Designing an antibody Fv against a DUF1659 protein

The target is a DUF1659 domain-containing protein from Bacillota, or possibly one domain of it. Its site spans a helix, a strand and neighbouring loops.

Target sequence: MAMENVKEKLALKLELDGGMVNGKQKILSKTFSQIKTTADDGNLHTAAKTIANLQQKSLLKVQKVETTTLINQ

Starting Fv: VH: EVQLQQSGAELARPGASVKLSCKASGYTSTIQVSQWVKQRPGQGLEWIGAILIGNGVSRYIQNFKGKATLTADKSSSTAYMQLSSLASEDSAVYYCARDQFDEDDLGVTYWGQGTSVTVSS VL: DIVMTQSPASLSMAIGEKVTIRCITSTDILKYLNWYQQKPGEPPKLLISEAYNLLPGVPSRFSSSGYGTDFVFTIENMLSEDVADYYCLQDYQAPYTFGGGTKLEIK

This is the structural model for those sequences.
């Protein structure tokens, strides 16, 4: 009996440093949904770095969020 | 595979504006960045700026702030660069490049063939 | 802006010789240095990304090394088809910047 898993969705989530606001670090979050499920992790990280660069903000966190359907045949 | 089609050659008078386009066809990723590069005859490459397709976040090198304006249309996967207040030093070939970030094992930057802009009185 | 000092500006080499081109950066850019080849009338072609990654279809005689501020691009066993202009580009921090270029010719 073999599981046949299907990757359904992939999203790229990143957090940027928004600077200090009222003495607290502001975190700017951005999520890009509908990424190809076969996307290379290195390319995704480079995308996050580039987006941070274009906004002149430090990149604090990069996450890949996957949804996988588990199918038992 | 992505192919970039840049708009045709421009001949303009000093003080005019031109708007160059760069359309990606074939498979395109959800996250795309379009870069623009200038090359005057016999000279090196100059980076102008880049724009994130979709939300319009852009960045320019200082020399091109006020000279170049980057825009984009996500639905057509087309990036634009408007050059304003044209002068003779703006005569050059302008390349667009497109970075695709959710491609599989091919983290490749695609390049257009360039658009020639000639500014003459 | 990050200043890229590329040397030499021109280089004449015989077929089969080793080509060496350097790129020195004004600040630490980690591994974020790319090498481009440009032949007359053509757009730039990316050969090497992130200091070490040879792009698909690029011959193994091309290589690069370096980290931080000092980067080297190498062609082993020069061929006539390697005659071109070569540029380094940093994409560590926007605005991105090119080196001044190296014109490579046959001796």
């Amino acid at each position: 009996m073999a599981m046949e898993n299907v990757k359904e969705k992939l999203a790229l989530k990143l957090e940027l440093d928004g600077g200090m606001v009222n003495g607290k670090q502001k975190i700017l979050s951005k999520t890009f949904s509908q990424i190809k499920t076969t996307a290379d992790d290195g390319n995704l990280h480079t995308a996050a770095k580039t987006i941070a660069n274009l906004q002149q903000k430090s990149l604090l966190k990069v996450q890949k969020v996957e949804t996988t359907t588990l199918i038992n045949q | 595979e992505v192919q970039l089609q840049q708009s045709g050659a421009e001949l303009a008078r000093p003080g005019a504006s031109v708007k160059l386009s760069c359309k990606a066809s074939g498979y395109t990723s959800t996250i795309q960045v379009s870069q623009w590069v200038k090359q005057r005859p016999g000279q090196g490459l100059e980076w102008i700026g880049a724009i994130l397709i979709g939300n319009g976040v852009s960045r320019y090198i200082q020399n091109f702030k006020g000279k170049a304006t980057l825009t984009a249309d996500k639905s057509s996967s087309t990036a634009y660069m408007q050059l304003s207040s044209l002068a003779s030093e703006d005569s050059a070939v302008y390349y667009c490049a497109r970075d695709q970030f959710d491609e599989d094992d091919l983290g490749v930057t695609y390049w257009g063939q360039g658009t020639s802009v000639t500014v003459s009185s | 802006d990050i200043v890229m000092t590329q040397s030499p500006a021109s280089l004449s080499m015989a077929i089969g010789e080793k080509v060496t081109i350097r790129c020195i950066t004004s600040t630490d850019i980690l591994k974020y240095l790319n090498w481009y080849q440009q032949k007359p009338g053509e757009p730039p072609k990316l050969l090497i990304s992130e200091a070490y990654n040879l792009l698909p279809g690029v011959p193994s005689r091309f290589s690069s090394s370096g980290y931080g501020t000092d980067f080297v691009f190498t062609i082993e066993n020069m061929l006539s088809e390697d005659v071109a202009d070569y540029y380094c580009l940093q994409d560590y921090q926007a605005p991105y910047t090119f080196g001044g270029g190296t014109k490579l010719e046959i001796k």

Binder residues are marked HC (heavy chain) or LC (light chain), and unmarked residues are the target's. Numbering is sequential along each chain rather than following an antibody scheme. All structures and binding effects here are computed, and only experiments could confirm them.

Initially, the HC loops cover Phe32, Ile35 and much of the helix, while the LC meets Lys49 and Asn53. Each step mutates the running best, beginning with this Fv.

1. With leucine in place of HC Asp102 and proline in place of LC Tyr96, the binder likely binds far more loosely. HC Asp102 rested against Ile35, and LC Tyr96 grazed Lys49, Thr50 and Asn53. The variant cannot be placed reliably, leaving the cause unclear. Both mutations are dropped.

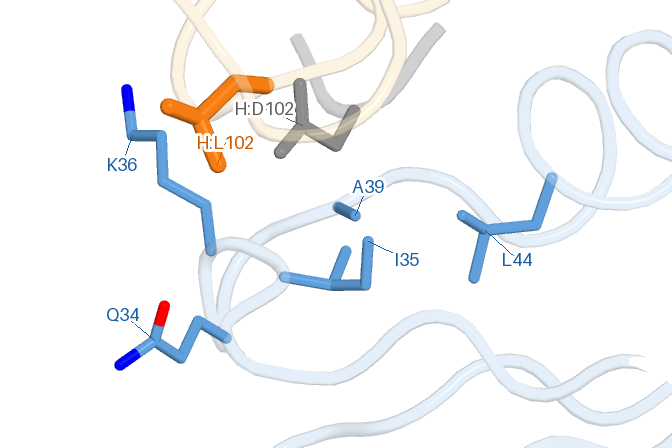
Leucine in place of HC Asp102, overlaid on the earlier pose near Ile35 and Lys36, with the old side chain gray, the new one orange and target residues blue. Dashes in these pictures mark polar contacts in a single prediction; a bond that most other predictions lack is treated as absent in the text.

2. The predicted outcome for glutamine in place of HC Ser58 and phenylalanine in place of LC Tyr32 is a wash. HC 58 still only brushes Leu54. The LC 32 ring still lies against Lys49, suggesting its hydroxyl is dispensable. Neither mutation is kept.

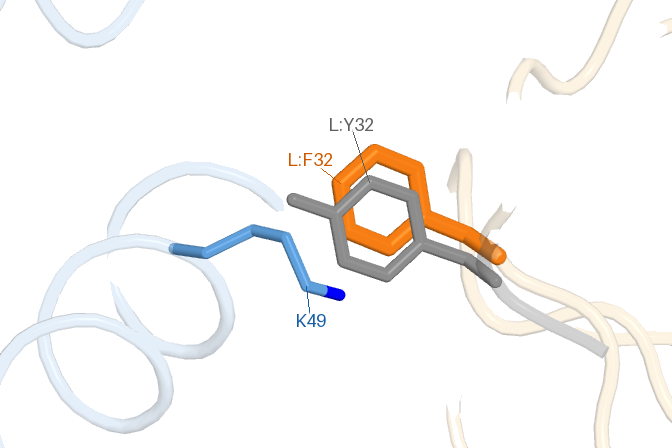
Phenylalanine in place of LC Tyr32, with Lys49.

3. Next come threonine in place of HC Ser58 and phenylalanine in place of LC Ala94. Computed verdict: a loss. LC Ala94 sat against Asn53 and hydrogen-bonded to it through its backbone. A large ring may not fit there, but with no dependable pose and HC 58 also changed, that is conjecture. Both are discarded.

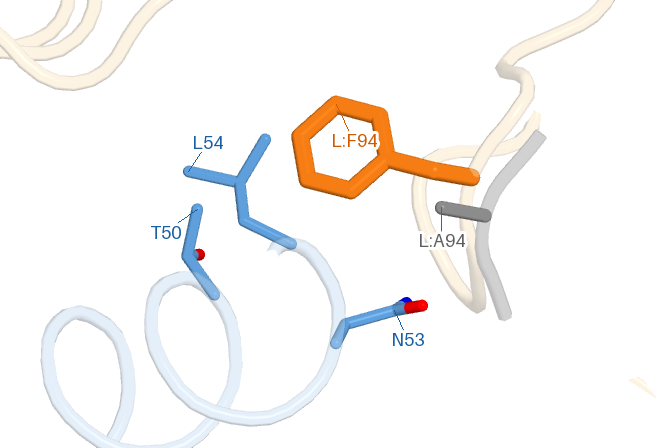
Phenylalanine in place of LC Ala94, with Thr50, Asn53 and Leu54.

4. My read on aspartate in place of HC Asn55 and lysine in place of LC Gln93 is a predicted gain in affinity. HC Asn55 had no stable contact, whereas the negatively charged aspartate forms a salt bridge with Lys30. LC 93 still only skims Asn53, and HC Glu103 gains a backbone hydrogen bond with Asp40. The charge pair is a plausible, though unisolated, contributor. This becomes the running best.

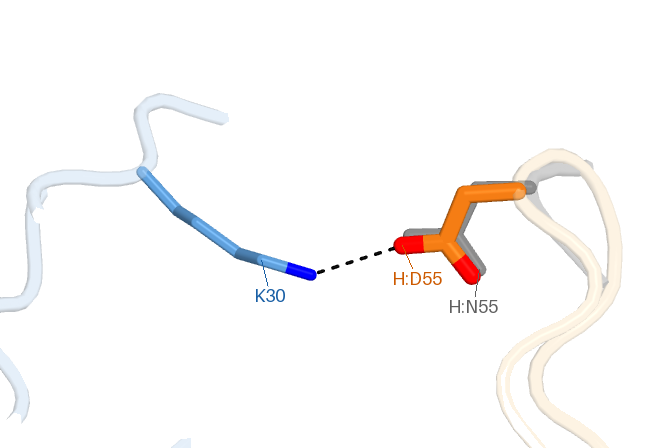
Aspartate in place of HC Asn55, with Lys30.

5. Per the model, leucine in place of HC Ile31 and valine in place of HC Leu52 move binding downward. HC 31 retains Phe32, Ile35 and Ala47. The shorter valine hardly reaches Ile51, which HC Leu52 pressed against, and HC Val33 loses Leu54. Looser hydrophobic packing may be responsible. The running best stands.

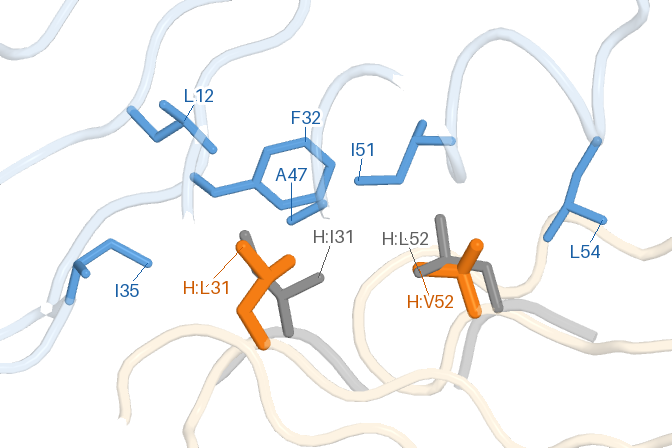
Leucine in place of HC Ile31 and valine in place of HC Leu52, with Phe32, Ile35, Ile51 and Leu54.

6. With leucine in place of both HC Ile31 and HC Asp55, the binder is expected to bind more loosely. HC 31 loses Ala47, and HC 55 trades its Lys30 salt bridge for a faint touch on Phe32. Either change could be costly, and neither is kept.

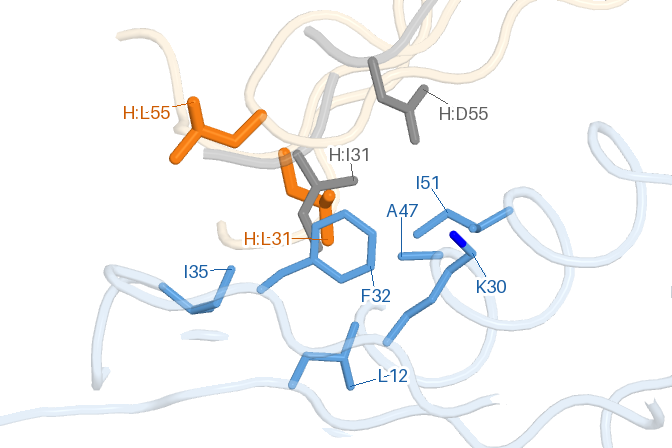
Leucine in place of HC Ile31 and HC Asp55, with Lys30, Phe32, Ile35 and Ala47.

7. For leucine in place of HC Asp104 and tyrosine in place of LC Lys93, the modelled outcome is a loss. HC 104 still meets Thr38, and LC 93 remains peripheral. Elsewhere, HC Glu103 gains a Lys36 salt bridge but loses its Asp40 bond, while HC Tyr27 leaves Lys36 and HC Val33 leaves Leu54. These indirect shifts may explain the result. Both mutations are dropped.

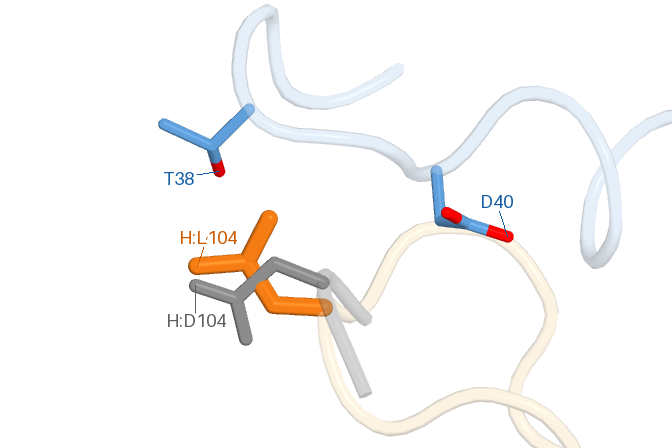
Leucine in place of HC Asp104, with Thr38 and Asp40.

8. Now take valine in place of HC Phe101 and asparagine in place of HC Gly107. Predicted verdict: a loss. The ring covered Thr46, Ala47 and Thr50, whereas valine reaches only Ala47. HC 107 also loses its backbone hydrogen bond to Asn43, perhaps because that loop shape needs glycine's flexibility. Neither is retained.

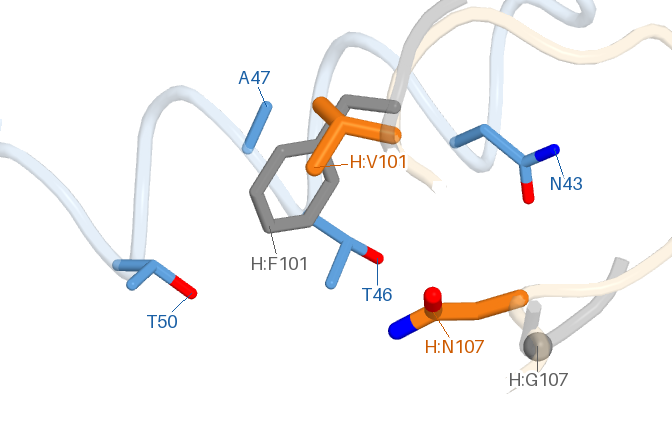
Valine in place of HC Phe101 and asparagine in place of HC Gly107, with Asn43, Thr46, Ala47 and Thr50.

9. I read methionine in place of HC Ile31 and leucine in place of HC Arg59 as a large predicted loss in affinity. Methionine adds Leu12 to the existing contacts, and HC 59 keeps Leu54 and Gln56. However, HC 30 slips off Ile35, and HC Val33 and HC Val57 leave Leu54. New contacts also appear, so the size of the loss is hard to explain. The running best stays.

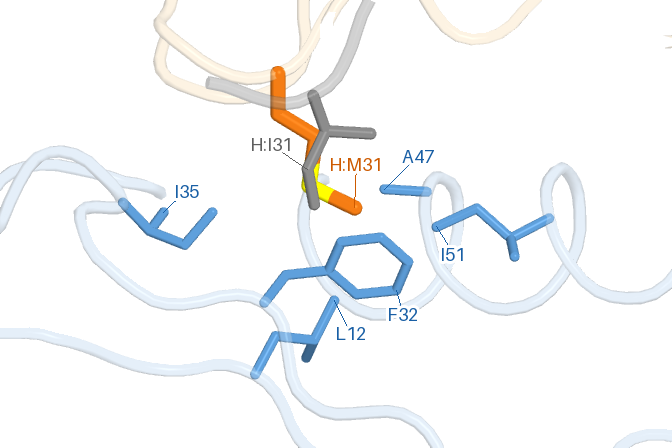
Methionine in place of HC Ile31, with Leu12, Phe32, Ile35 and Ala47.

10. In the model, leucine in place of HC Val33 and glycine in place of HC Leu106 send binding downward. HC 33 still meets Thr50 and Leu54. HC 106 made only light contacts, but its neighbour HC Asp105 loses a backbone hydrogen bond to Asn43. Crowding at HC 33 or a floppier loop could be the cause. Both are set aside.

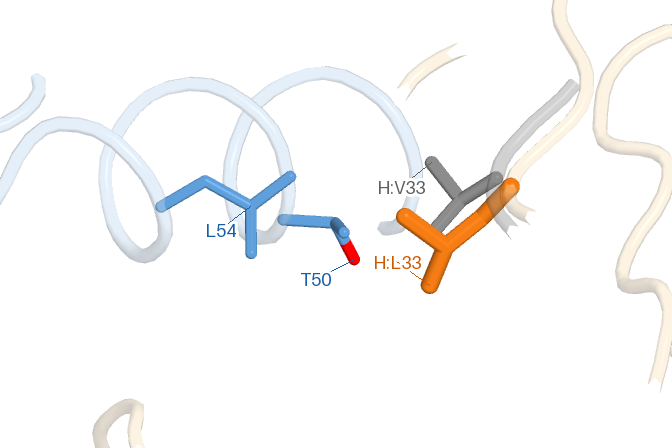
Leucine in place of HC Val33, with Thr50 and Leu54.

11. With threonine in place of HC Ile51 and tryptophan in place of HC Asp104, predicted binding is about as before. HC 51 stays marginal, and the bulky tryptophan only grazes Thr38 and Asp40. HC Val33 and HC Val57 lose Leu54, but HC Ala50 picks it up and HC Leu52 gains Phe32, possibly compensating. Neither mutation carries forward.

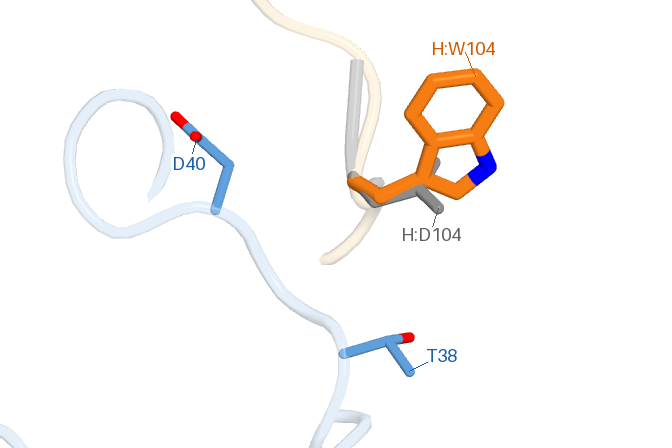
Tryptophan in place of HC Asp104, with Thr38 and Asp40.

12. The computed outcome for lysine in place of LC Tyr92 and threonine in place of LC Lys93 is no real change. LC 92 bonds to Asn53 through its backbone, which lysine supplies equally well, and LC 93 remains at the fringe. The running best is unchanged.

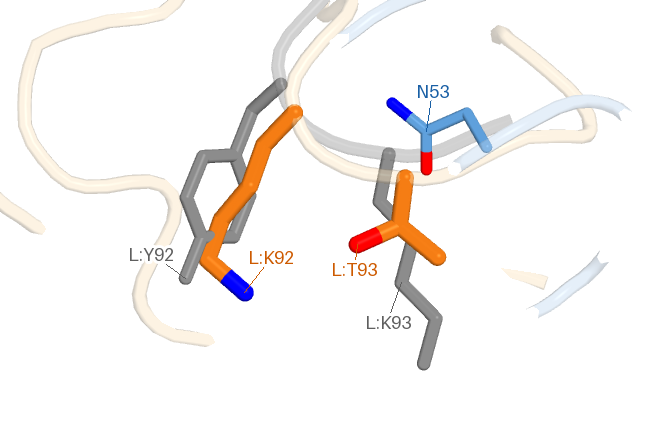
Lysine in place of LC Tyr92 and threonine in place of LC Lys93, with Asn53.

13. Consider tyrosine in place of HC Ile31 and aspartate in place of HC Ile51. Modelled verdict: a large loss. Tyrosine keeps Phe32 and Ile35 but loses Ala47, and HC 51 loses its slight contact with Leu54. The ring may fit poorly. Alternatively, since HC 51 usually faces into the antibody, a charge there may disturb the loop where neutral threonine was tolerated. Both are discarded.

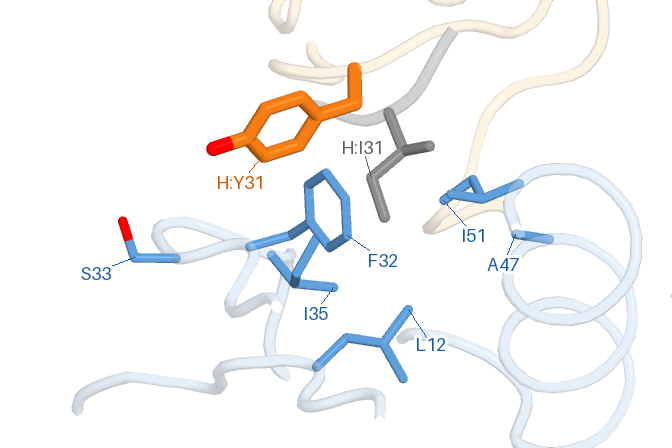
Tyrosine in place of HC Ile31, with Phe32, Ile35 and Ala47.

14. My reading of isoleucine in place of HC Thr30 and proline in place of HC Asp104 is a predicted gain in affinity. HC 30 gives up a hydrogen bond to the Gln34 backbone but stays against Ile35, and HC 104 keeps Thr38. HC Ile31 loses Ala47, and HC Asp102 loses a bond to Lys36, so the contacts do not explain the gain. Isoleucine may suit nonpolar Ile35, or proline may stiffen the loop. This becomes the running best.

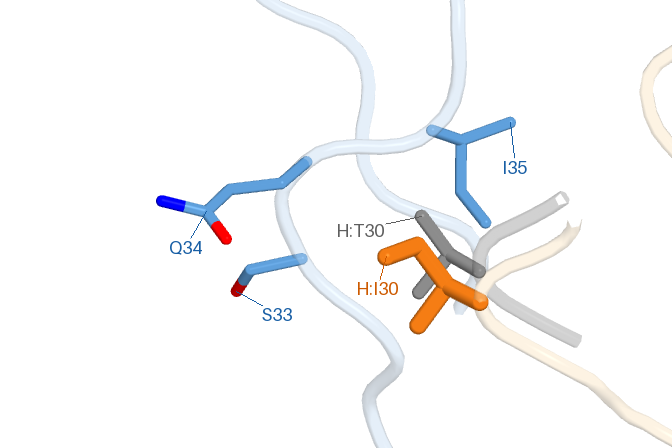
Isoleucine in place of HC Thr30, with Gln34 and Ile35.

15. According to the model, glutamate in place of HC Gly54 and glutamine in place of HC Glu103 move binding neither up nor down. HC 54 has no lasting contact either way. HC 103 keeps its bonds to Asp40 and Asn43, which use its backbone and so should not require a charge. Neither mutation is kept.

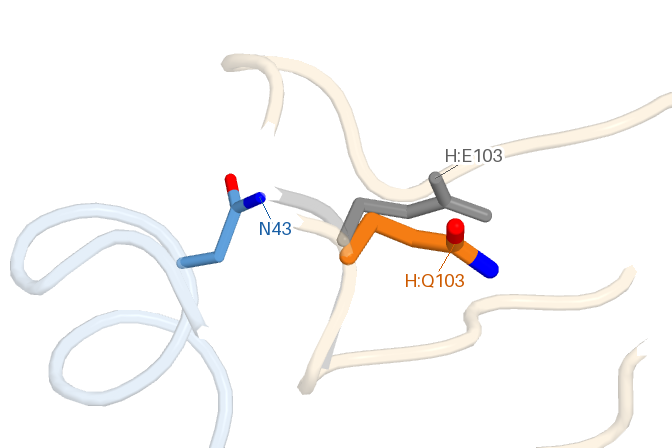
Glutamine in place of HC Glu103, with Asn43.

The overall best is the design from step 14, carrying HC Ile30, HC Asp55, HC Pro104 and LC Lys93. It is predicted to bind far better than the starting Fv, with moderate confidence in its interface.

Final Fv: VH: EVQLQQSGAELARPGASVKLSCKASGYTSIIQVSQWVKQRPGQGLEWIGAILIGDGVSRYIQNFKGKATLTADKSSSTAYMQLSSLASEDSAVYYCARDQFDEPDLGVTYWGQGTSVTVSS VL: DIVMTQSPASLSMAIGEKVTIRCITSTDILKYLNWYQQKPGEPPKLLISEAYNLLPGVPSRFSSSGYGTDFVFTIENMLSEDVADYYCLQDYKAPYTFGGGTKLEIK

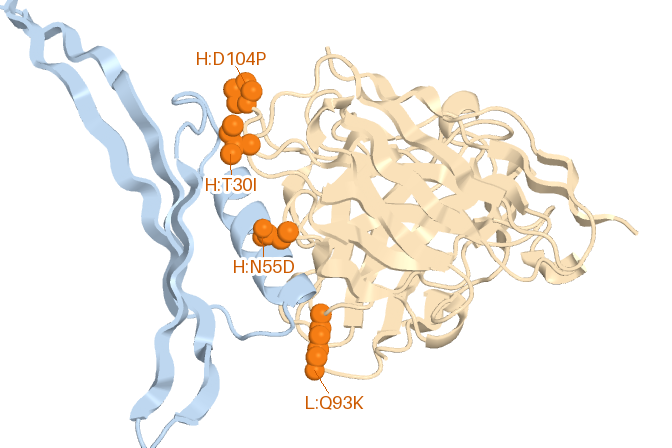
The final complex, with the target pale blue, the binder pale orange and side chains that differ from the start as orange spheres.

Because mutations came in pairs, single-position preferences are inferences. The predictions favor a hydrophobic centre: isoleucines at HC 30 and 31 over Ile35 and Phe32, HC Leu52 against Ile51, and valines at HC 33 and 57 around Leu54. They also favor an aromatic ring at HC 101 across Thr46, Ala47 and Thr50, and another at LC 32 beside Lys49.

Around that centre, the model favors preserving backbone hydrogen bonds from HC 103, 105 and 107 to Asn43, from LC 91 to Lys49, and from LC 92 and 94 to Asn53. HC Gly107 and LC Ala94 are best left small, and HC Arg59 is worth keeping for its hydrogen bonds to Leu54 and Gln56. Proline at HC 104 and aspartate at HC 55 are also favored, although the Lys30 salt bridge does not appear in the final model.

The predictions argue against replacing HC Ile31, shrinking HC Leu52 or HC Phe101, enlarging HC Val33, putting a charge at HC 51, or pairing leucine at HC 102 with proline at LC 96.